# Designing a minibinder for RanBP2

The target is the human E3 SUMO-protein ligase RanBP2.

Target sequence: GPGSHFEPVVQMPEKVELVTGEEDEKVLYSQRVKLFRFDAEVSQWKERGLGNLKILKNEVNGKLRMLMRREQVLKVCANHWITTTMNLKPLSGSDRAWMWLASDFSDGDAKLEQLAAKFKTPELAEEFKQKFEECQRLLLD

Starting binder sequence: DDDDDDEFYNNDADFFANAFSPKEIIKALIELIIEVLEQIEEAGGDEKAAAKKIETIKKLIEFIQILLAQMAEEEQ

The two are predicted to dock like this:
């Protein structure tokens, strides 16, 4: 069917990262962050990785997602849609971190995760918040 | 660059656990259930994969019911 075959473009070999699902996506935002995930069993934030947190727009269907790969091993450590109901909350005691809830499928299966990103400066954190809210407005249009 | 990265990322104020409210968690759980349902629809008849995802949905609904009961008790 057409859903499984859209372009006759030749596939690159498996070990080349050209087939990551990002081929039809535009990078709207990219910033190096430290990502944390809240571990409810021990009530602690645990580090998930260091790398570029991206906001990607699918130019075919208009969907927006956040994607992050750990920069050393390139494994996906955040992967979830952006929705209009998501809300960035500040973390007490930090002027450069945001936390949010997401249905994250970085491990394959979708799981509810409480995520946080720490930015190098408060200005970088504010730029993320502004871009994120801009993206939410795009979804409402 | 390494010392710059380590210093500012590791020199955190304590992240106080900022629990999301039960209402916020329920909204997120509903969105997760919808995502799982879409994955079942896209899988196109793989009965084992669908059964596993249905079990996941059942557990998510049970958790929502617990949160709703807790909210009802606190409104007295």

All structures and outcomes here are computed predictions, with no binding measured.

## The two helices and their connecting loop

Design 1 changes the starting binder, our first baseline, by Phe15→Trp, Glu24→Phe, Leu32→Ala and Lys52→Tyr, and is expected to reduce affinity. In the baseline, Phe15 rests against target Phe36, Trp45, Leu91 and Ala97, Glu24 forms a salt bridge with target Lys89, and Leu32 lies on target Ser103 and Ala110 through Leu112. Lys52 only grazes the target. The variant cannot be placed reliably, and no single substitution can be blamed.

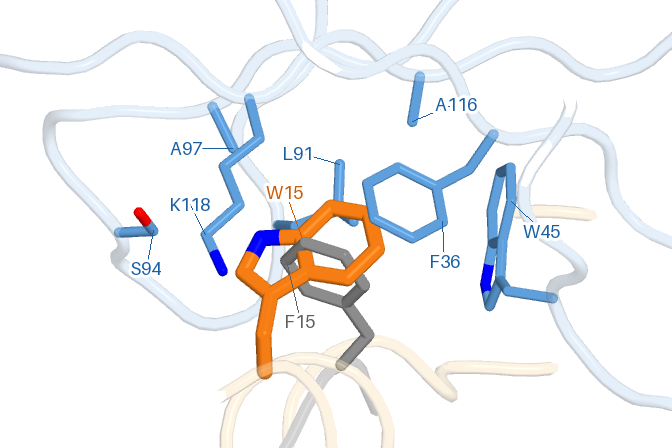
Phe15→Trp near target Phe36, Trp45 and Leu91, with the old side chain gray, the new one orange and target residues blue. Only one of the repeated predictions is pictured each time, with dashes for its possible hydrogen bonds; the discussion ignores those that don't recur across predictions.

Design 2 combines Phe8→Leu, Asp14→Tyr, Ala19→Leu and Phe20→Leu, and is predicted to be harmful. Binder Phe8 originally meets target Lys118 and Lys120, while Phe20, in the loop, covers target Lys89, Met99, Trp100, Leu101 and Gln114. Asp14 and Ala19 make little contact. Losing the aromatic rings may explain why no dependable binding arrangement emerges.

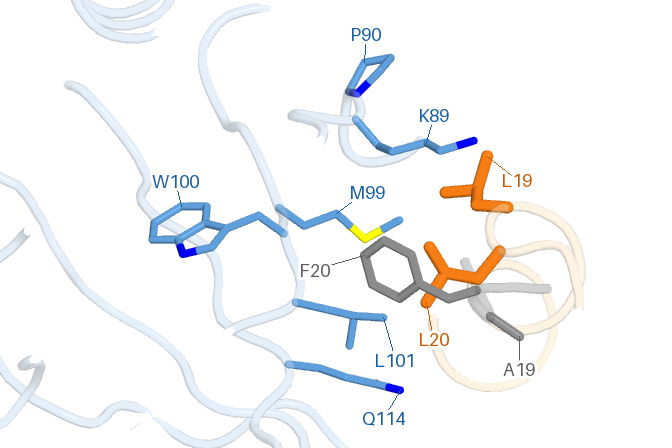
Phe20→Leu and Ala19→Leu near target Lys89, Met99, Trp100 and Leu101.

Design 3, Glu35→Gln in the second helix, is predicted to be harmless. The glutamate accepts a hydrogen bond from target Trp81, whereas glutamine only brushes Trp81 and Ser103, so that bond seems dispensable. The baseline keeps Glu35.

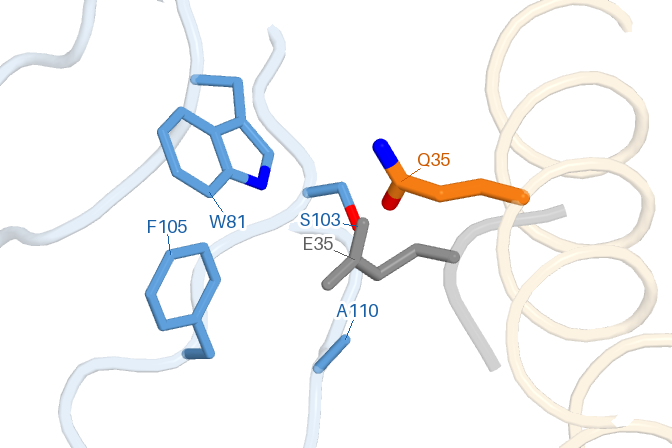
Glu35→Gln beside target Trp81 and Ser103.

Design 4 pairs Tyr9→Lys with Ala28→Leu, with no expected change in affinity. Lysine gives up the tyrosine's packing on target Lys34, Leu50 and Lys118, while Leu28 touches target Leu101 and Leu112 as alanine does. The binder shifts and its Phe8 reaches target Phe36 and Trp45, perhaps compensating. Neither substitution is kept.

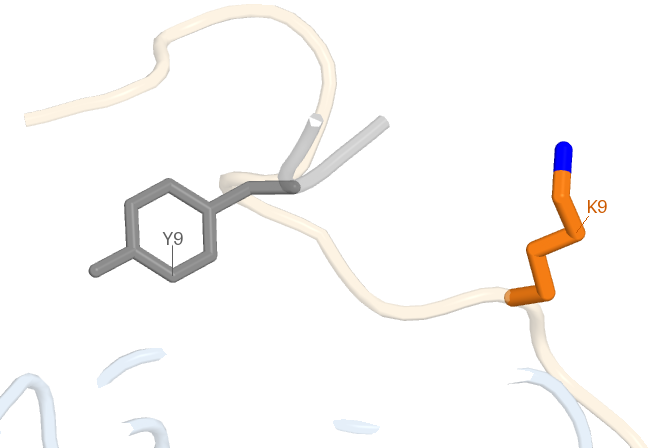
Tyr9→Lys, with no target residue near enough to draw.

Design 5 makes Ala19→Phe in the loop, which is expected to enhance affinity. Alanine has no lasting contact, but Phe19 hydrogen-bonds to target Lys89 through its backbone. Binder Glu24 also gains a hydrogen bond to target Asn87, and Gln39 one to the backbone of target Gly108. The ring may therefore help indirectly, by settling the loop and second helix. This becomes the baseline.

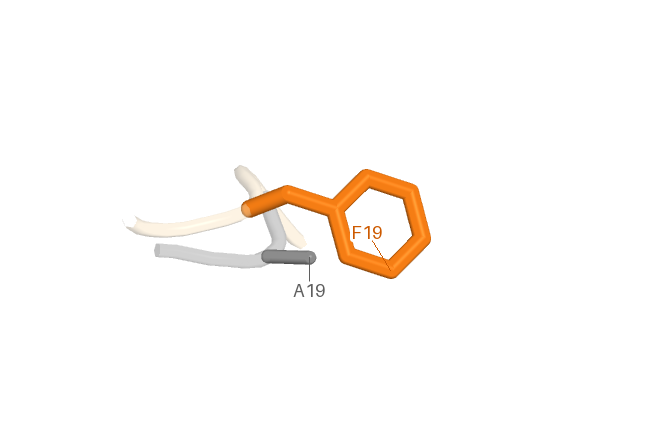
Ala19→Phe, with no target residue near enough to draw.

## The second helix and its surroundings

Design 6 tests Leu32→Ala alone, and the predicted harm is large. Leucine fills the space against target Ser103, Ala110, Lys111 and Leu112, and with alanine no credible complex is found. A methyl group presumably cannot bury this surface, which may also help explain design 1.

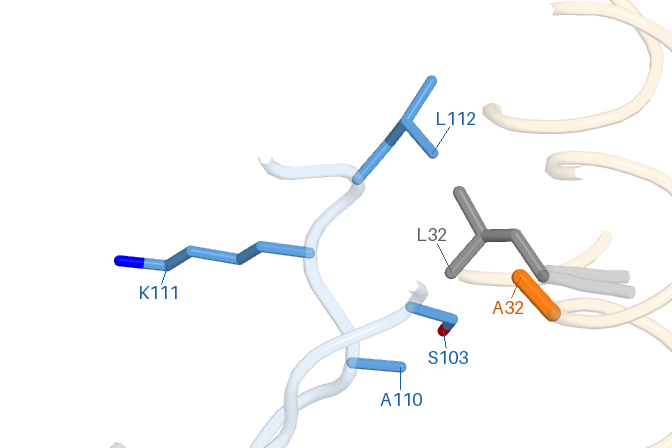
Leu32→Ala near target Ser103, Ala110, Lys111 and Leu112.

Design 7 brings together Asp5→Glu, Tyr9→Ala, Asp14→Asn and Gln39→Ala, and is expected to reduce affinity. The binder loses the salt bridges from Asp5 to target Arg32 and from Asp14 to target Lys118, the packing of Tyr9 on target Phe36 and Leu50, and the bond from Gln39 to target Gly108. It also moves, and the individual costs cannot be separated.

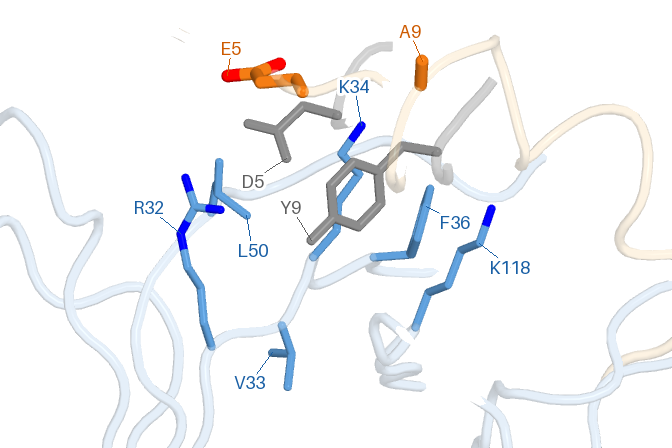
Tyr9→Ala and Asp5→Glu near target Arg32, Phe36 and Leu50.

Design 8 shortens a side chain with Glu35→Asp and is predicted to be helpful. Glutamate bonds to target Trp81 and leans on Phe105 and Ala110, while aspartate hydrogen-bonds to target Ser103, which loses its bond to the backbone of binder Leu32. The charge is unchanged, so the shorter reach probably suits this spot. Asp35 joins the baseline.

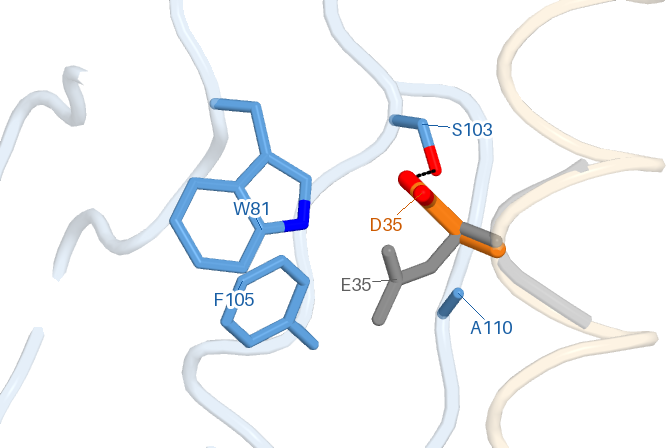
Glu35→Asp among target Trp81, Ser103 and Phe105.

In design 9, Val36→His is expected to reduce affinity sharply. Valine only skims target Ala110, and histidine makes no persistent contact. The binder repositions, separating its Phe19 from target Met99, Glu24 from target Asn87, and Lys27 from target Thr85. The local contacts do not explain so large an effect, though a bulky polar ring may fit poorly here.

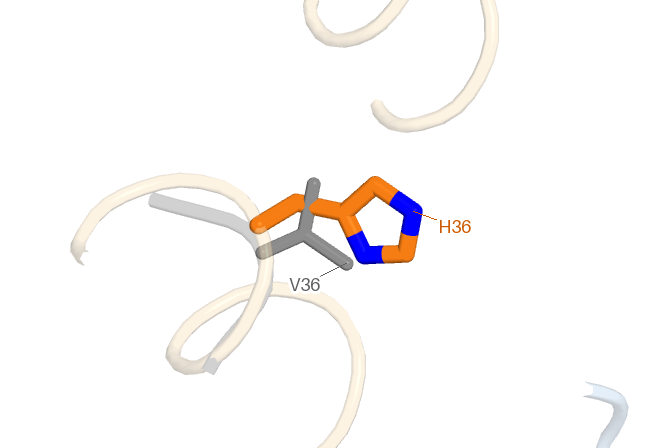
Val36→His, with no target residue near enough to draw.

Design 10, Leu32→Met, is predicted to be harmful. Methionine still touches target Ser103 and Leu112 but no longer Ala110 and Lys111, and the binder shifts. Together with the alanine result, this suggests that the site needs leucine's branched shape as well as its hydrophobicity.

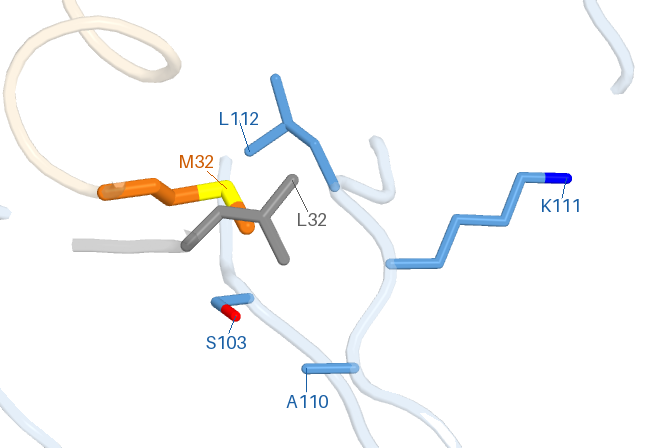
Leu32→Met near target Ser103, Ala110, Lys111 and Leu112.

Design 11 carries Asp3→Glu, Glu31→Ser, Val36→Ile and Gln39→Phe, and leaves predicted affinity about the same. Position 3 loses a backbone bond to target Lys118, and Ser31 scarcely reaches target Thr83, on which glutamate rests. Ile36, like valine, skims target Ala110. Phe39 exchanges hydrogen bonds to the backbone of target Gly108 and Ala110 for packing on Phe105. Gains and losses may cancel as the binder shifts, and the baseline stands.

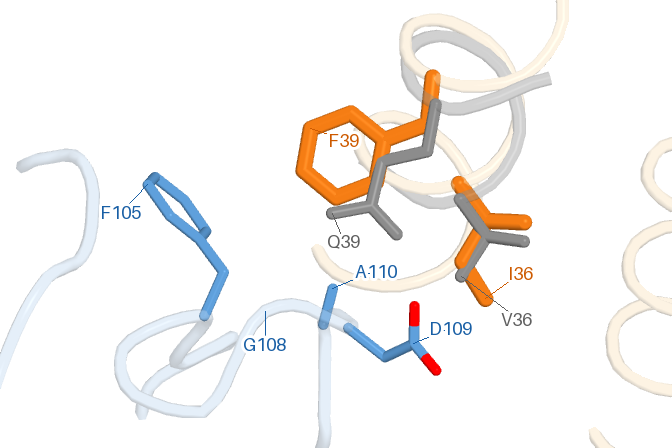
Gln39→Phe and Val36→Ile near target Phe105, Gly108 and Ala110.

## The edges of the interface and the loop

Design 12 introduces Asp6→Gln, Tyr9→Ala, Asn11→Arg and Glu31→Gln, and is expected to enhance affinity. None of the new residues in the first helix holds a contact, and Gln31 rests on target Thr83 as glutamate does. Binder Asp5 now meets target Lys34 and Phe36, although it also nears the like-charged target Glu47. The contacts give no clear explanation, but a less negative charge on this acidic binder may contribute. All four substitutions enter the baseline.

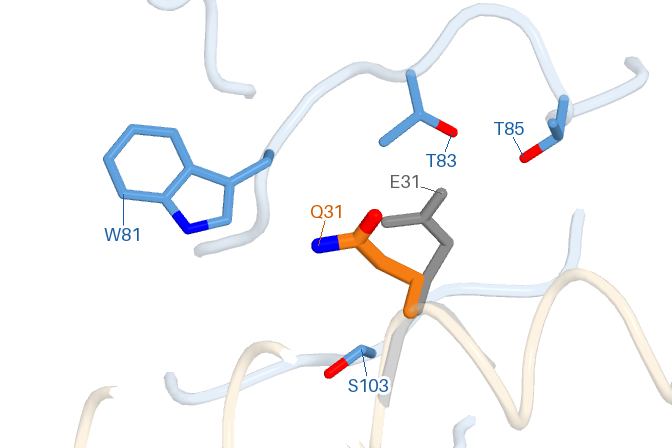
Glu31→Gln near target Trp81, Thr83 and Thr85.

With Asp12→Ile and Gln39→Met, design 13 is predicted to be harmful. Position 12 stays clear of the target. Methionine packs on target Phe105 and Asp109 but cannot replace glutamine's hydrogen bonds to the backbone of Gly108 and Ala110. The binder also moves, losing salt bridges from its Asp1 and Asp5. The missing hydrogen bonds may matter, though design 11 absorbs their loss.

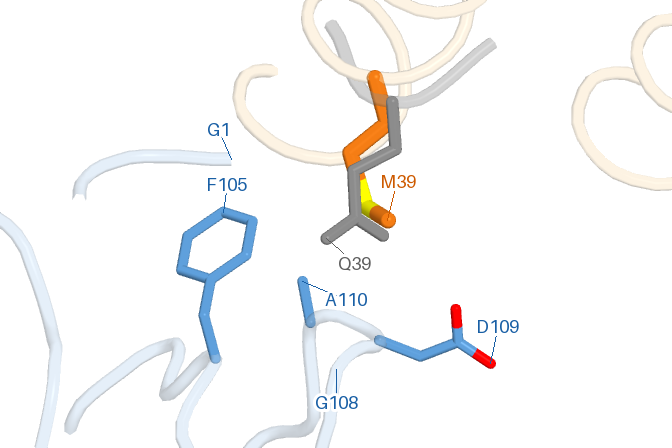
Gln39→Met near target Phe105, Gly108, Asp109 and Ala110.

Design 14 combines Phe8→Trp, Phe20→Lys, Lys27→Arg and Ala28→Gly, and a large drop in affinity is expected. Trp8 keeps much of the packing around target Phe36 and Leu91, and Arg27 still touches target Thr85. Lys20, however, leaves the patch around target Trp100 and Leu101, and Gly28 hardly reaches Leu101. Binder Phe19 moves into the vacated space. A charge at a hydrophobic site is a likely cause, although glycine may also weaken the helix.

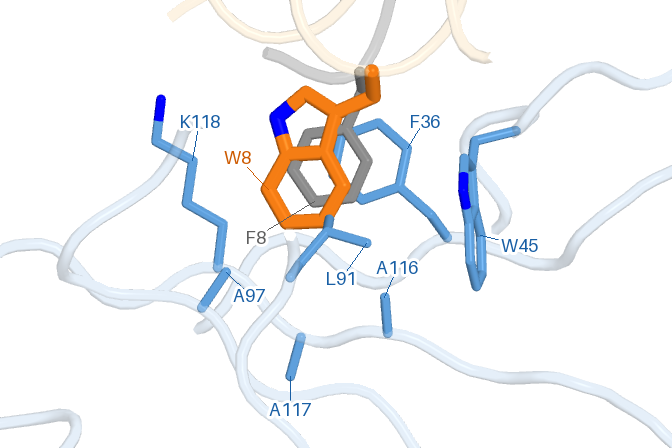
Phe8→Trp near target Phe36, Trp45, Leu91 and Lys118.

Design 15, Phe20→Tyr, is predicted to be harmless. The ring still lies on target Lys89, Trp100, Leu101 and Gln114, losing Met99 but adding a hydrogen bond to the Trp100 backbone. The shared aromatic ring seems to be what counts. Phe20 stays in the baseline.

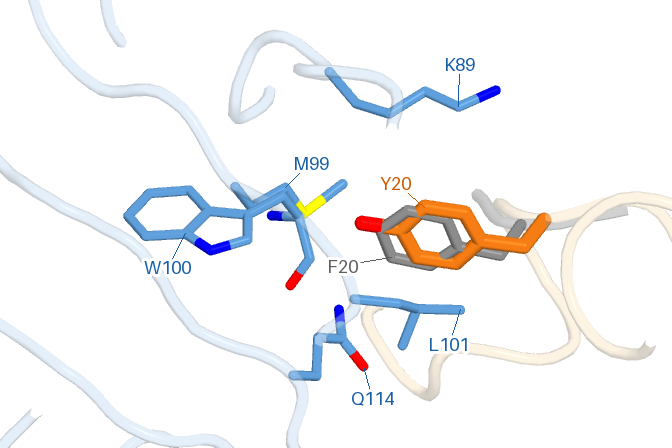
Phe20→Tyr near target Lys89, Met99, Trp100 and Leu101.

Design 16 makes Lys27→Ala and Ile30→Glu, a pair predicted to be helpful. Alanine keeps lysine's contact with target Thr85, and position 30 is off the interface before and after. Binder Asp5 leaves target Phe36 and the like-charged Glu47, while Asp1 loses its salt bridge to target Lys120. These contacts do not clearly account for the gain. Both substitutions are carried forward.

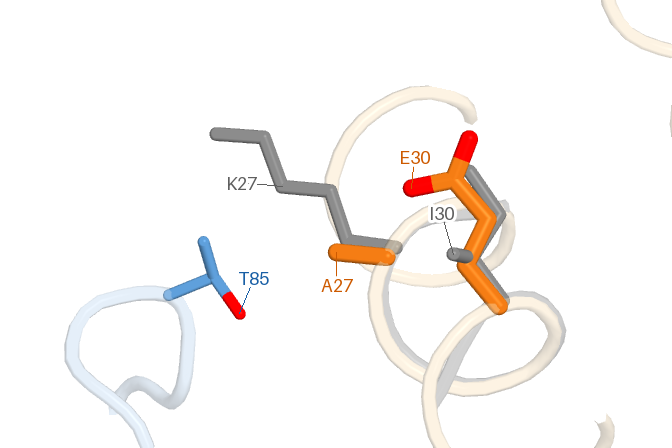
Lys27→Ala and Ile30→Glu, with target Thr85.

Design 17 applies Glu24→His, Ala27→Glu, Gln31→Leu and Leu32→Asn, and is expected to reduce affinity greatly. In the baseline, Glu24 engages target Asn87 and Lys89, Ala27 and Gln31 rest on target Thr85 and Thr83, and Leu32 lies against target Leu112 and its neighbours. The variant has no trustworthy placement. Polar asparagine at position 32 is a strong suspect, but it is not tested alone.

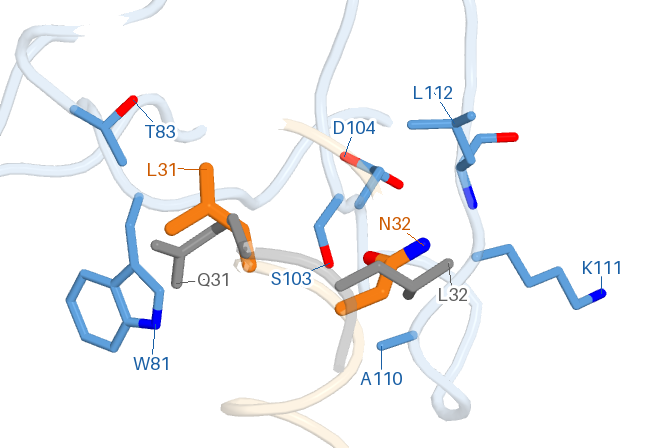
Leu32→Asn and Gln31→Leu near target Thr83, Ser103 and Leu112.

## The whole interface

The best binder overall is design 16, which is predicted to bind far better than the start and has a confidently modelled interface. It carries Asp6→Gln, Tyr9→Ala, Asn11→Arg, Ala19→Phe, Lys27→Ala, Ile30→Glu, Glu31→Gln and Glu35→Asp.

Final binder sequence: DDDDDQEFANRDADFFANFFSPKEIIAALEQLIIDVLEQIEEAGGDEKAAAKKIETIKKLIEFIQILLAQMAEEEQ

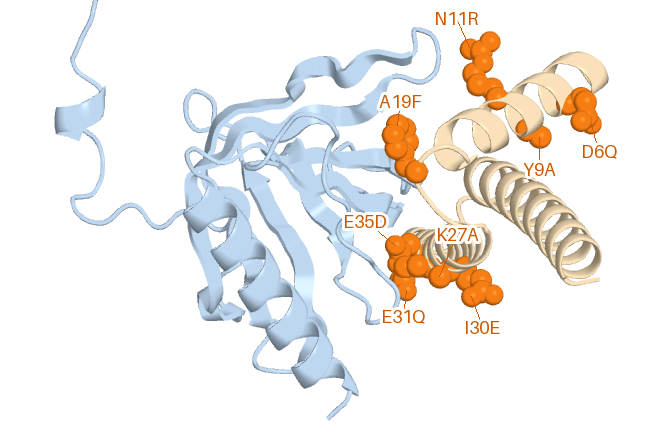
The final complex, with the target pale blue, the binder pale orange and side chains that differ from the start as orange spheres.

The predictions favor a hydrophobic centre laid across the target's strands. Binder position 32 wants leucine against target Ser103 and Ala110 through Leu112, and position 20 an aromatic ring, phenylalanine or tyrosine, over target Trp100 and Leu101. Phe19 is preferred to alanine and ends up on target Met99. Binder Phe16, Ala28 and Leu29 add cover on target Leu101 and Leu112, and Phe15 lies by target Phe38, although the first helix changes partners between models and offers less certain guidance.

Around this centre, the predictions favor a short acid at binder position 35 for target Ser103. The final model also pairs binder Glu24 with target Asn87 and Lys89, Gln39 with the backbone of target Gly108 and Ala110, and Lys53 with target Asp109, though none of these is tested alone. The predictions argue against shrinking or unbranching Leu32 and against histidine at position 36, and, less directly, against a polar residue at position 32 or losing the ring at position 20.